Interviewer: The target is a bacterial DUF6504 domain-containing protein: MAGDTREKFVSEPLHPVPGTADPAALSRGEPGLPGKFIWRGKEYVVKCVLESWKSSDLSCGELYLRRHWFRVETEDRLNITLYCLRQAGGSARSRKNRWWVYSFREES

The starting nanobody, numbered sequentially along its chain, is: EVQLVESGGGLVQPGGSLRLSCAASGGTSVLNFWGWFRQAPGKEREFVAAIDLNAGITAYADSVKGRFTISADNSKNTAYLQMNSLKPEDTAVYYCAKMTSPRSVDWGQGTLVTVSS

In silico complex, binder last:
Amino acid sequence: MAGDTREKFVSEPLHPVPGTADPAALSRGEPGLPGKFIWRGKEYVVKCVLESWKSSDLSCGELYLRRHWFRVETEDRLNITLYCLRQAGGSARSRKNRWWVYSFREES
Amino acid sequence: EVQLVESGGGLVQPGGSLRLSCAASGGTSVLNFWGWFRQAPGKEREFVAAIDLNAGITAYADSVKGRFTISADNSKNTAYLQMNSLKPEDTAVYYCAKMTSPRSVDWGQGTLVTVSS
């Protein structure tokens, strides 16, 4: 049997590696999925996107609630569900997209 | 399944204050993302306020900015809406909502707030 394949839920920040965001999403004015990111002090490389979606179940005024979700597989065979929440407004120094790991599991 | 129960609604005079509470039970999520919405008779449900405790972000509808404050207490699994300087236009059933999974939002049953002299 492969290692532990149960999904683990964490909701922890990750740090995109600059310059690796999906250029197609950026050209549409959307958060660009990072091709590489740091999480728990380790660099991960996205091999493929398995699924993506937006959380839009909440009606009217939900732009601050909206999250862009991605389920990805990394080169080292980790399955990660991550999301971006856009932070509205503020100074240029404080305004940025924030990225989070929601959950992960090892591929078997 | 997470269950959400709102409380604190009632009748209050214009200019008054109320504090709503929303207690979650039945499950735990690492998502600490709460919202308050309201629906007046004959109108569509509208956004009031939201808080993402993980990101440290709050958001408000323009009609309530400066008068309402959303907060949450993770130790009690409860969100709050402090409503000050209430106006007759604030009369509505208030609903809390919590994102409980990447694809799910749970809703409370609602609590009525009536602002009238």

Designer: Every structure and binding outcome here is computed, not measured.

Interviewer: The first trial is F33L+I57R+S101N. Does it qualify as an improvement?

Designer: It does; predicted binding goes up, making this the parent. In CDR2, I57 rested against target Q87, whereas arginine hydrogen-bonds to that residue's backbone and lies against target L85. In CDR1, L33 gives up most of phenylalanine's contact with target L65 and R67, while position 101 in CDR3 still only grazes the target. The new hydrogen bond may help, though the mutations can't be separated.

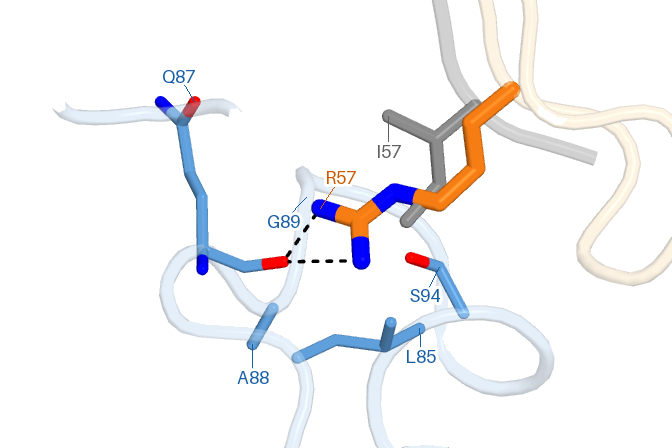
I57R near target L85 and Q87, with the old side chain gray, the new one orange and target residues blue. Each close-up shows one of several predicted models, with close polar atoms joined by dashes; a bond that most other predictions lack is treated as absent in the text.

Interviewer: How would you classify R57D+S104T: enhancing, reducing or neutral?

Designer: About neutral in the prediction, so the parent stays. Aspartate trades arginine's contacts for hydrogen bonds to target G90, S91 and S94, and the binder's N54 and A55 also engage that stretch. T104 makes no lasting contact. One polar network seems to replace another, so positive charge at 57 may be dispensable.

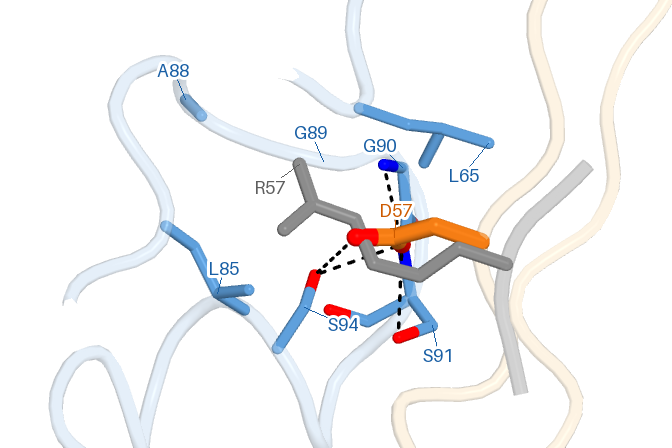
R57D near target G89, G90, S91 and S94.

Interviewer: Does binding go down with L31P+R103Y?

Designer: Yes, predicted binding falls sharply, and no reliable pose emerges. In the parent, CDR1's L31 lies against target W69, Y83 and Y102, while CDR3's R103 forms a salt bridge with target E51 and leans on W53. Proline constrains the backbone and tyrosine lacks the charge, so either could be responsible.

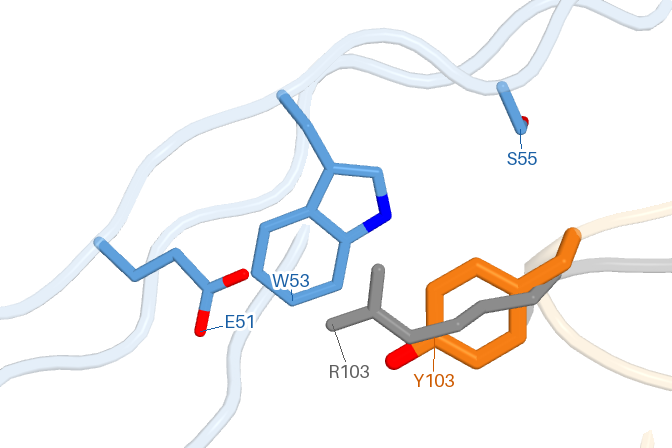
R103Y near target E51 and W53.

Interviewer: Does V30L+P102I earn a place?

Designer: No, modelled binding drops. CDR1's V30 touched target F9, V10, S11 and Y102, with a backbone hydrogen bond to S11; leucine retains only F9. In CDR3, I102 keeps proline's aromatic neighbours, target W53, W69 and Y102, and adds a backbone bond to W69. The visible loss is at 30, although proline's rigidity may also matter.

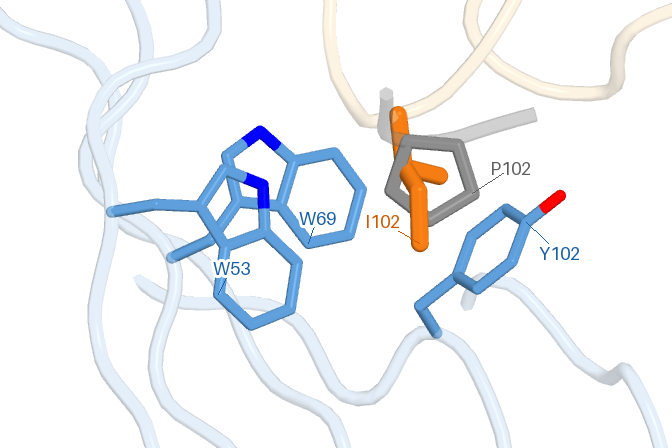
P102I among target W53, W69 and Y102.

Interviewer: Which class does A50V+R103S fall into?

Designer: Strongly affinity-reducing, as predicted, with no dependable pose. Serine cannot reproduce R103's salt bridge to target E51, and valine adds bulk where CDR2's A50 meets target L65. Both replacements of R103 accompany large losses, suggesting it matters, though neither comes alone.

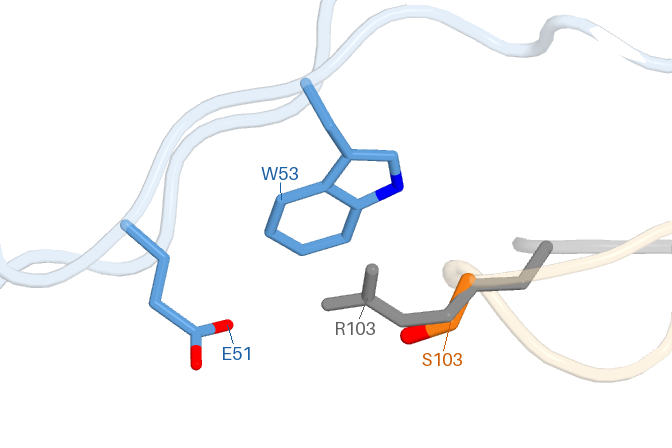
R103S near target E51 and W53.

Interviewer: Is binding lower after L33G+N54D+S104F?

Designer: Yes, far lower in the prediction, and the complex is too uncertain to interpret. CDR2's N54 lay against target W100, while L33 and S104 merely brushed target R67 and D57. A charge beside tryptophan, a loosened CDR1 or a bulky ring in CDR3 could each be costly.

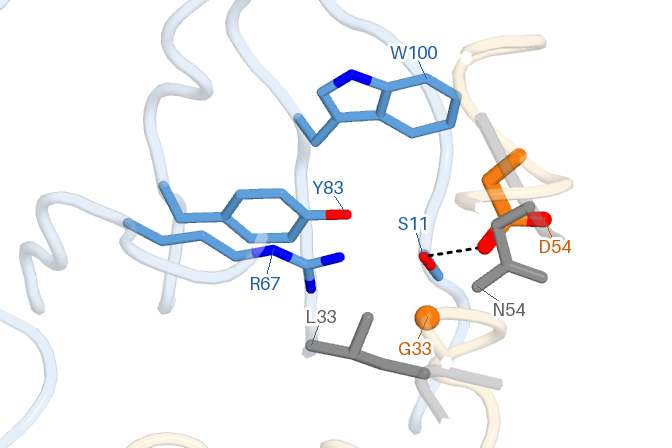
N54D and L33G near target S11, R67, Y83 and W100.

Interviewer: Is V30Y+L31V+R57F worth keeping?

Designer: No, computed binding plunges, leaving no credible pose. Tyrosine may crowd the target's F9 to S11 stretch, valine has less reach toward target W69 and Y102, and phenylalanine cannot donate arginine's hydrogen bond to target Q87.

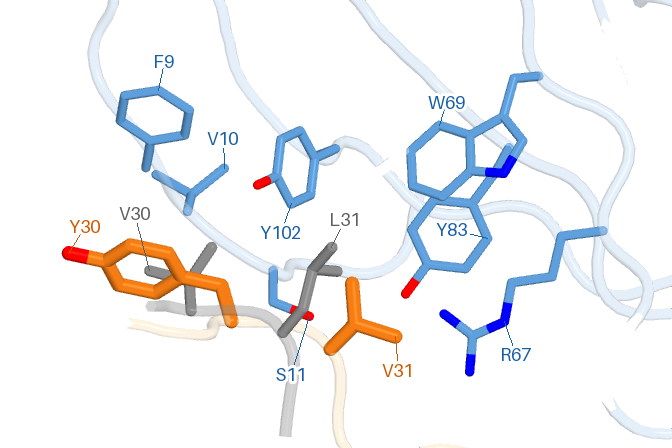
V30Y and L31V near target F9, S11, W69 and Y102.

Interviewer: How do you classify A55Y+P102L?

Designer: As strongly reducing predicted affinity, with the placement unresolved. CDR2's A55 only skimmed target L85 and W100, and tyrosine may not fit there. Leucine also replaces the compact proline among the target's aromatic rings. Isoleucine kept those contacts earlier, so losing proline needn't explain everything.

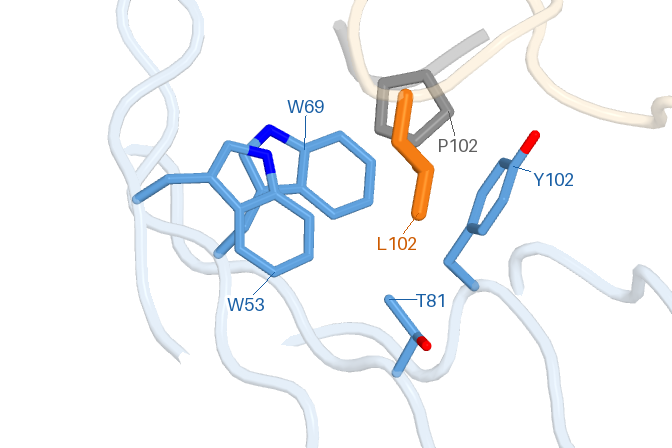
P102L among target W53, W69 and Y102.

Interviewer: Does A97F+M99Q bring binding down?

Designer: No, predicted binding rises, and this becomes the parent. Both positions are in CDR3. A97 had no stable contact, but phenylalanine reaches target L58. M99 only grazed target S55, whereas glutamine hydrogen-bonds to target R67. The binder's L31 and L33 now engage R67 too, and P102 gains a backbone bond to target W69, although L31 loses target Y83. Pairing a hydrophobic ring with leucine and a polar amide with arginine plausibly explains the gain.

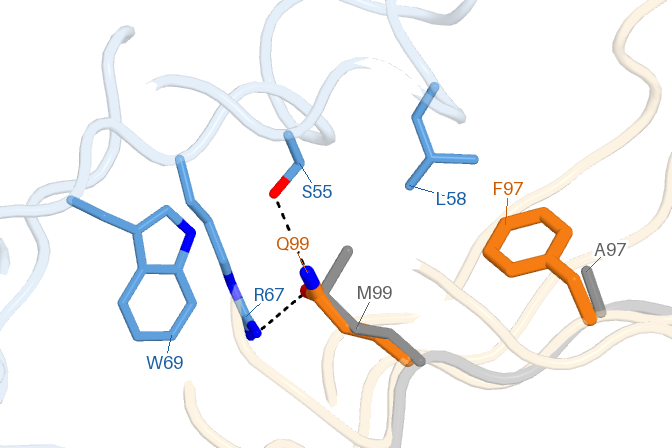
M99Q and A97F near target L58 and R67.

Interviewer: Does L31S+R57F make the cut?

Designer: No, expected binding falls steeply, without a trustworthy pose. Serine offers little hydrophobic surface to target W69 and Y102. Phenylalanine might cover target Y64 and L85 as arginine did, but its ring cannot supply the bond to Q87.

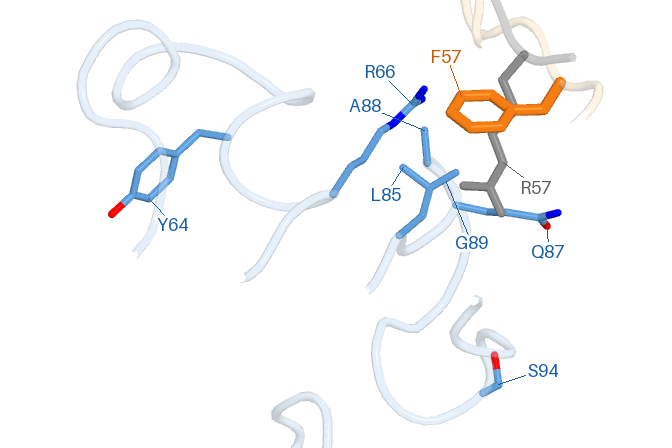
R57F near target Y64, L85 and Q87.

Interviewer: Is V30R+R57I+F97A enhancing, reducing or neutral?

Designer: Reducing, by prediction, and the binder shifts position. R30 keeps the backbone bond to target S11 and adds a bond to F9, but loses Y102. I57 touches target Q87 without hydrogen bonding, and A97 lets go of target L58. Undoing two inherited mutations probably outweighs any benefit at 30.

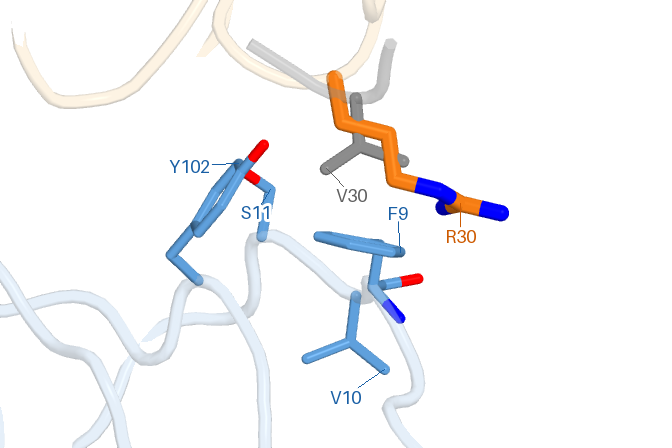
V30R near target F9, V10 and S11.

Interviewer: Does binding decline with G56R+R57I?

Designer: Yes, it declines in the model. Position 56 in CDR2 makes no persistent contact with either side chain, and isoleucine loses arginine's hold on target Y64, L85 and Q87. L31 also loses its bond to target R67, despite some added packing elsewhere. An arginine next door apparently cannot stand in for R57.

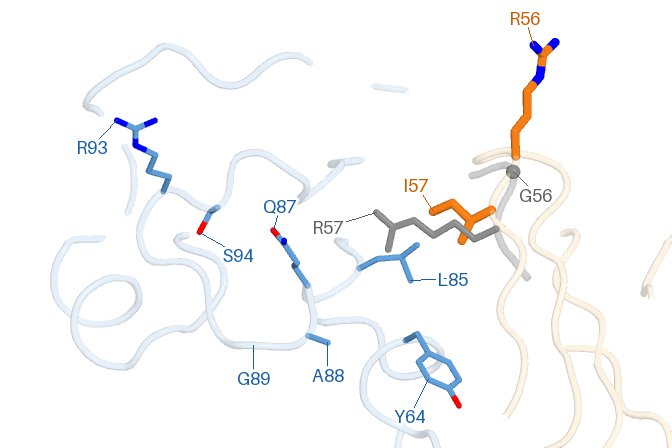
R57I and G56R near target Y64, L85 and Q87.

Interviewer: Does N54F+P102R count as a gain?

Designer: No, predicted binding drops heavily, and no pose is convincing. Phenylalanine removes the side chain with which N54 hydrogen-bonds to target S11 in this parent. Arginine puts a long, charged group where proline nestled among target W53, W69 and Y102. Either mismatch could account for it.

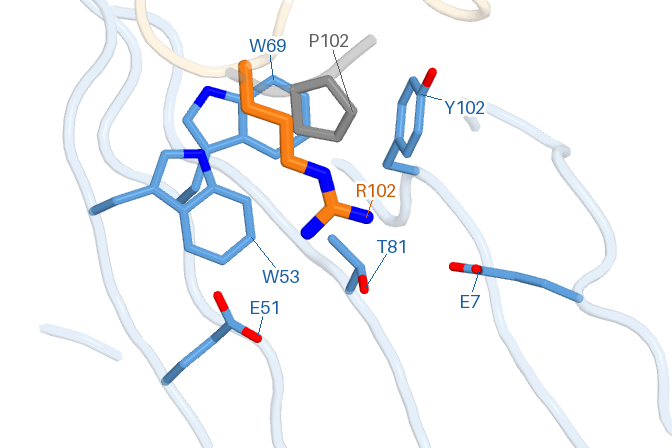
P102R near target W53, W69 and Y102.

Interviewer: What class is V30A+A50G?

Designer: Affinity-enhancing in the prediction, so it is the new parent. A30 sheds valine's packing but preserves the backbone bond to target S11. Position 50 still just brushes target L65, and framework F47 gains target C60. Smaller side chains may let the binder settle better, but the contacts don't clearly explain it. Evidently valine's packing is dispensable, at least alongside G50.

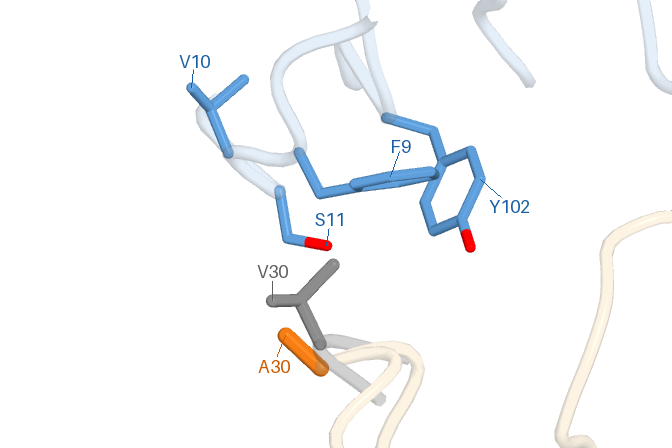
V30A near target F9, V10, S11 and Y102.

Interviewer: Does binding fall after L31F+L33M+A59M?

Designer: Yes, the computed fall is large, and the binding geometry is undetermined. In the parent, L31 meets target R67, W69 and Y102, L33 meets target L58 and R67, and CDR2's A59 meets target E62 and L65. Longer or bulkier replacements may overfill these sites.

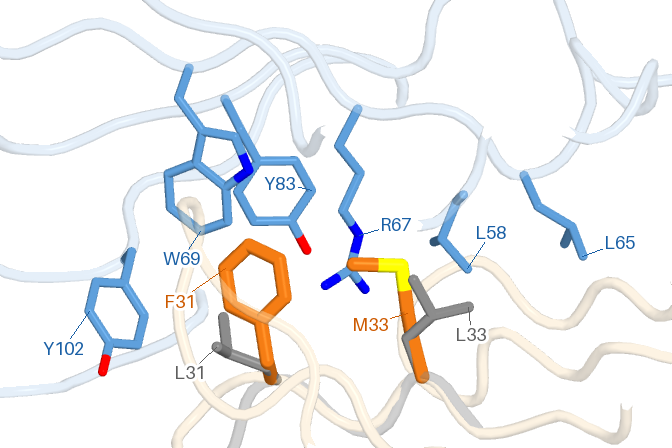
L31F and L33M, laid onto the parent's pose, near target L58, R67, W69 and Y102.

Interviewer: Does R57Y+F97L qualify for keeping?

Designer: It doesn't; predicted binding is much weaker. Here R57 hydrogen-bonds to target S94 and the backbones of Y64 and Q87. Tyrosine rests against target Y64 and G89 but makes none of those bonds, and L97 hardly reaches target L58. Both losses probably contribute.

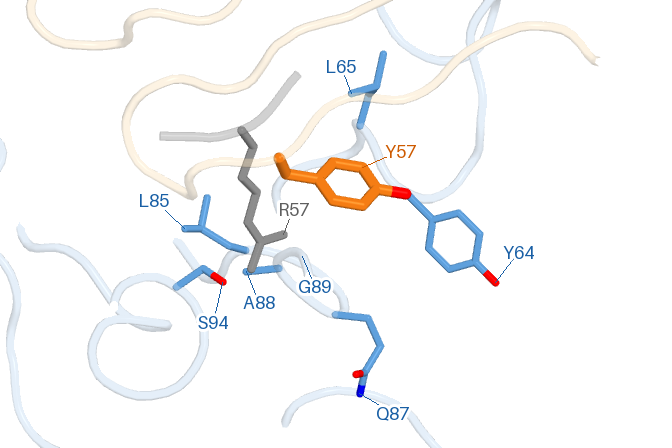
R57Y near target Y64, Q87, G89 and S94.

Interviewer: How would you label A30G+R57I?

Designer: Strongly affinity-reducing in the model. G30 keeps the backbone bond to target S11, while I57 retains only contact with target Y64. The lost hydrogen bonds at 57 are the likelier cause, though glycine could also loosen CDR1.

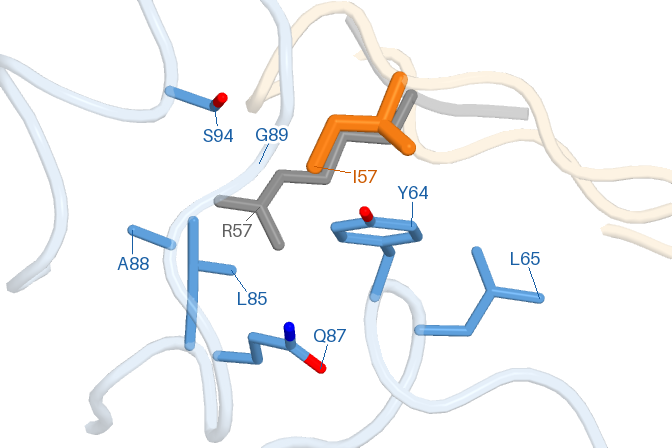
R57I near target Y64, L85, Q87 and S94.

Interviewer: Which design comes out best overall?

Designer: The one carrying V30A+F33L+A50G+I57R+A97F+M99Q+S101N. Its predicted binding is far better than the start's, with moderate confidence in the interface.

Its sequence is: EVQLVESGGGLVQPGGSLRLSCAASGGTSALNLWGWFRQAPGKEREFVAGIDLNAGRTAYADSVKGRFTISADNSKNTAYLQMNSLKPEDTAVYYCFKQTNPRSVDWGQGTLVTVSS

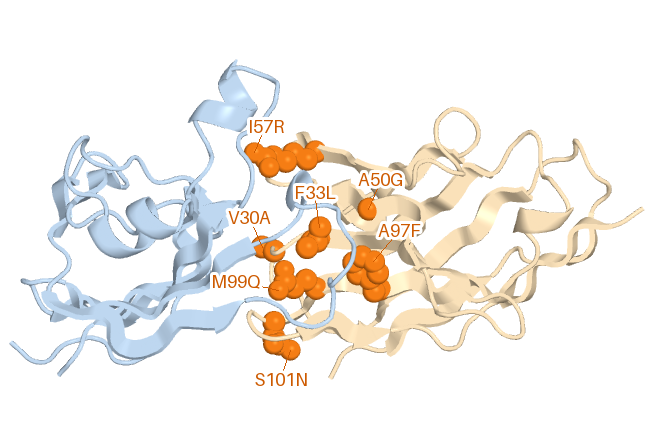
The final complex, with the target pale blue, the binder pale orange and side chains differing from the start as orange spheres.

Interviewer: What does this target want from a binder?

Designer: Every trial combines mutations, so individual preferences are inferences. The predictions favor L31 and P102 against the target's W69 and Y102, with P102 also meeting W53. They favor charge pairing, R103 with target E51 and D52 with target R67, plus a polar Q99 beside R67 and an aromatic F97 on target L58.

Position 57 seems to need a side chain that forms hydrogen bonds to the target's segment from Q87 to S94. Arginine is retained, and aspartate fares similarly in its one trial. The predictions also favor small residues at 30 and 50, preserving the backbone bond from 30 to target S11, and keeping N54 against target W100. They argue against isoleucine or aromatics at 57, replacing L31, P102 or R103, and adding bulk at 50, 55 or 59.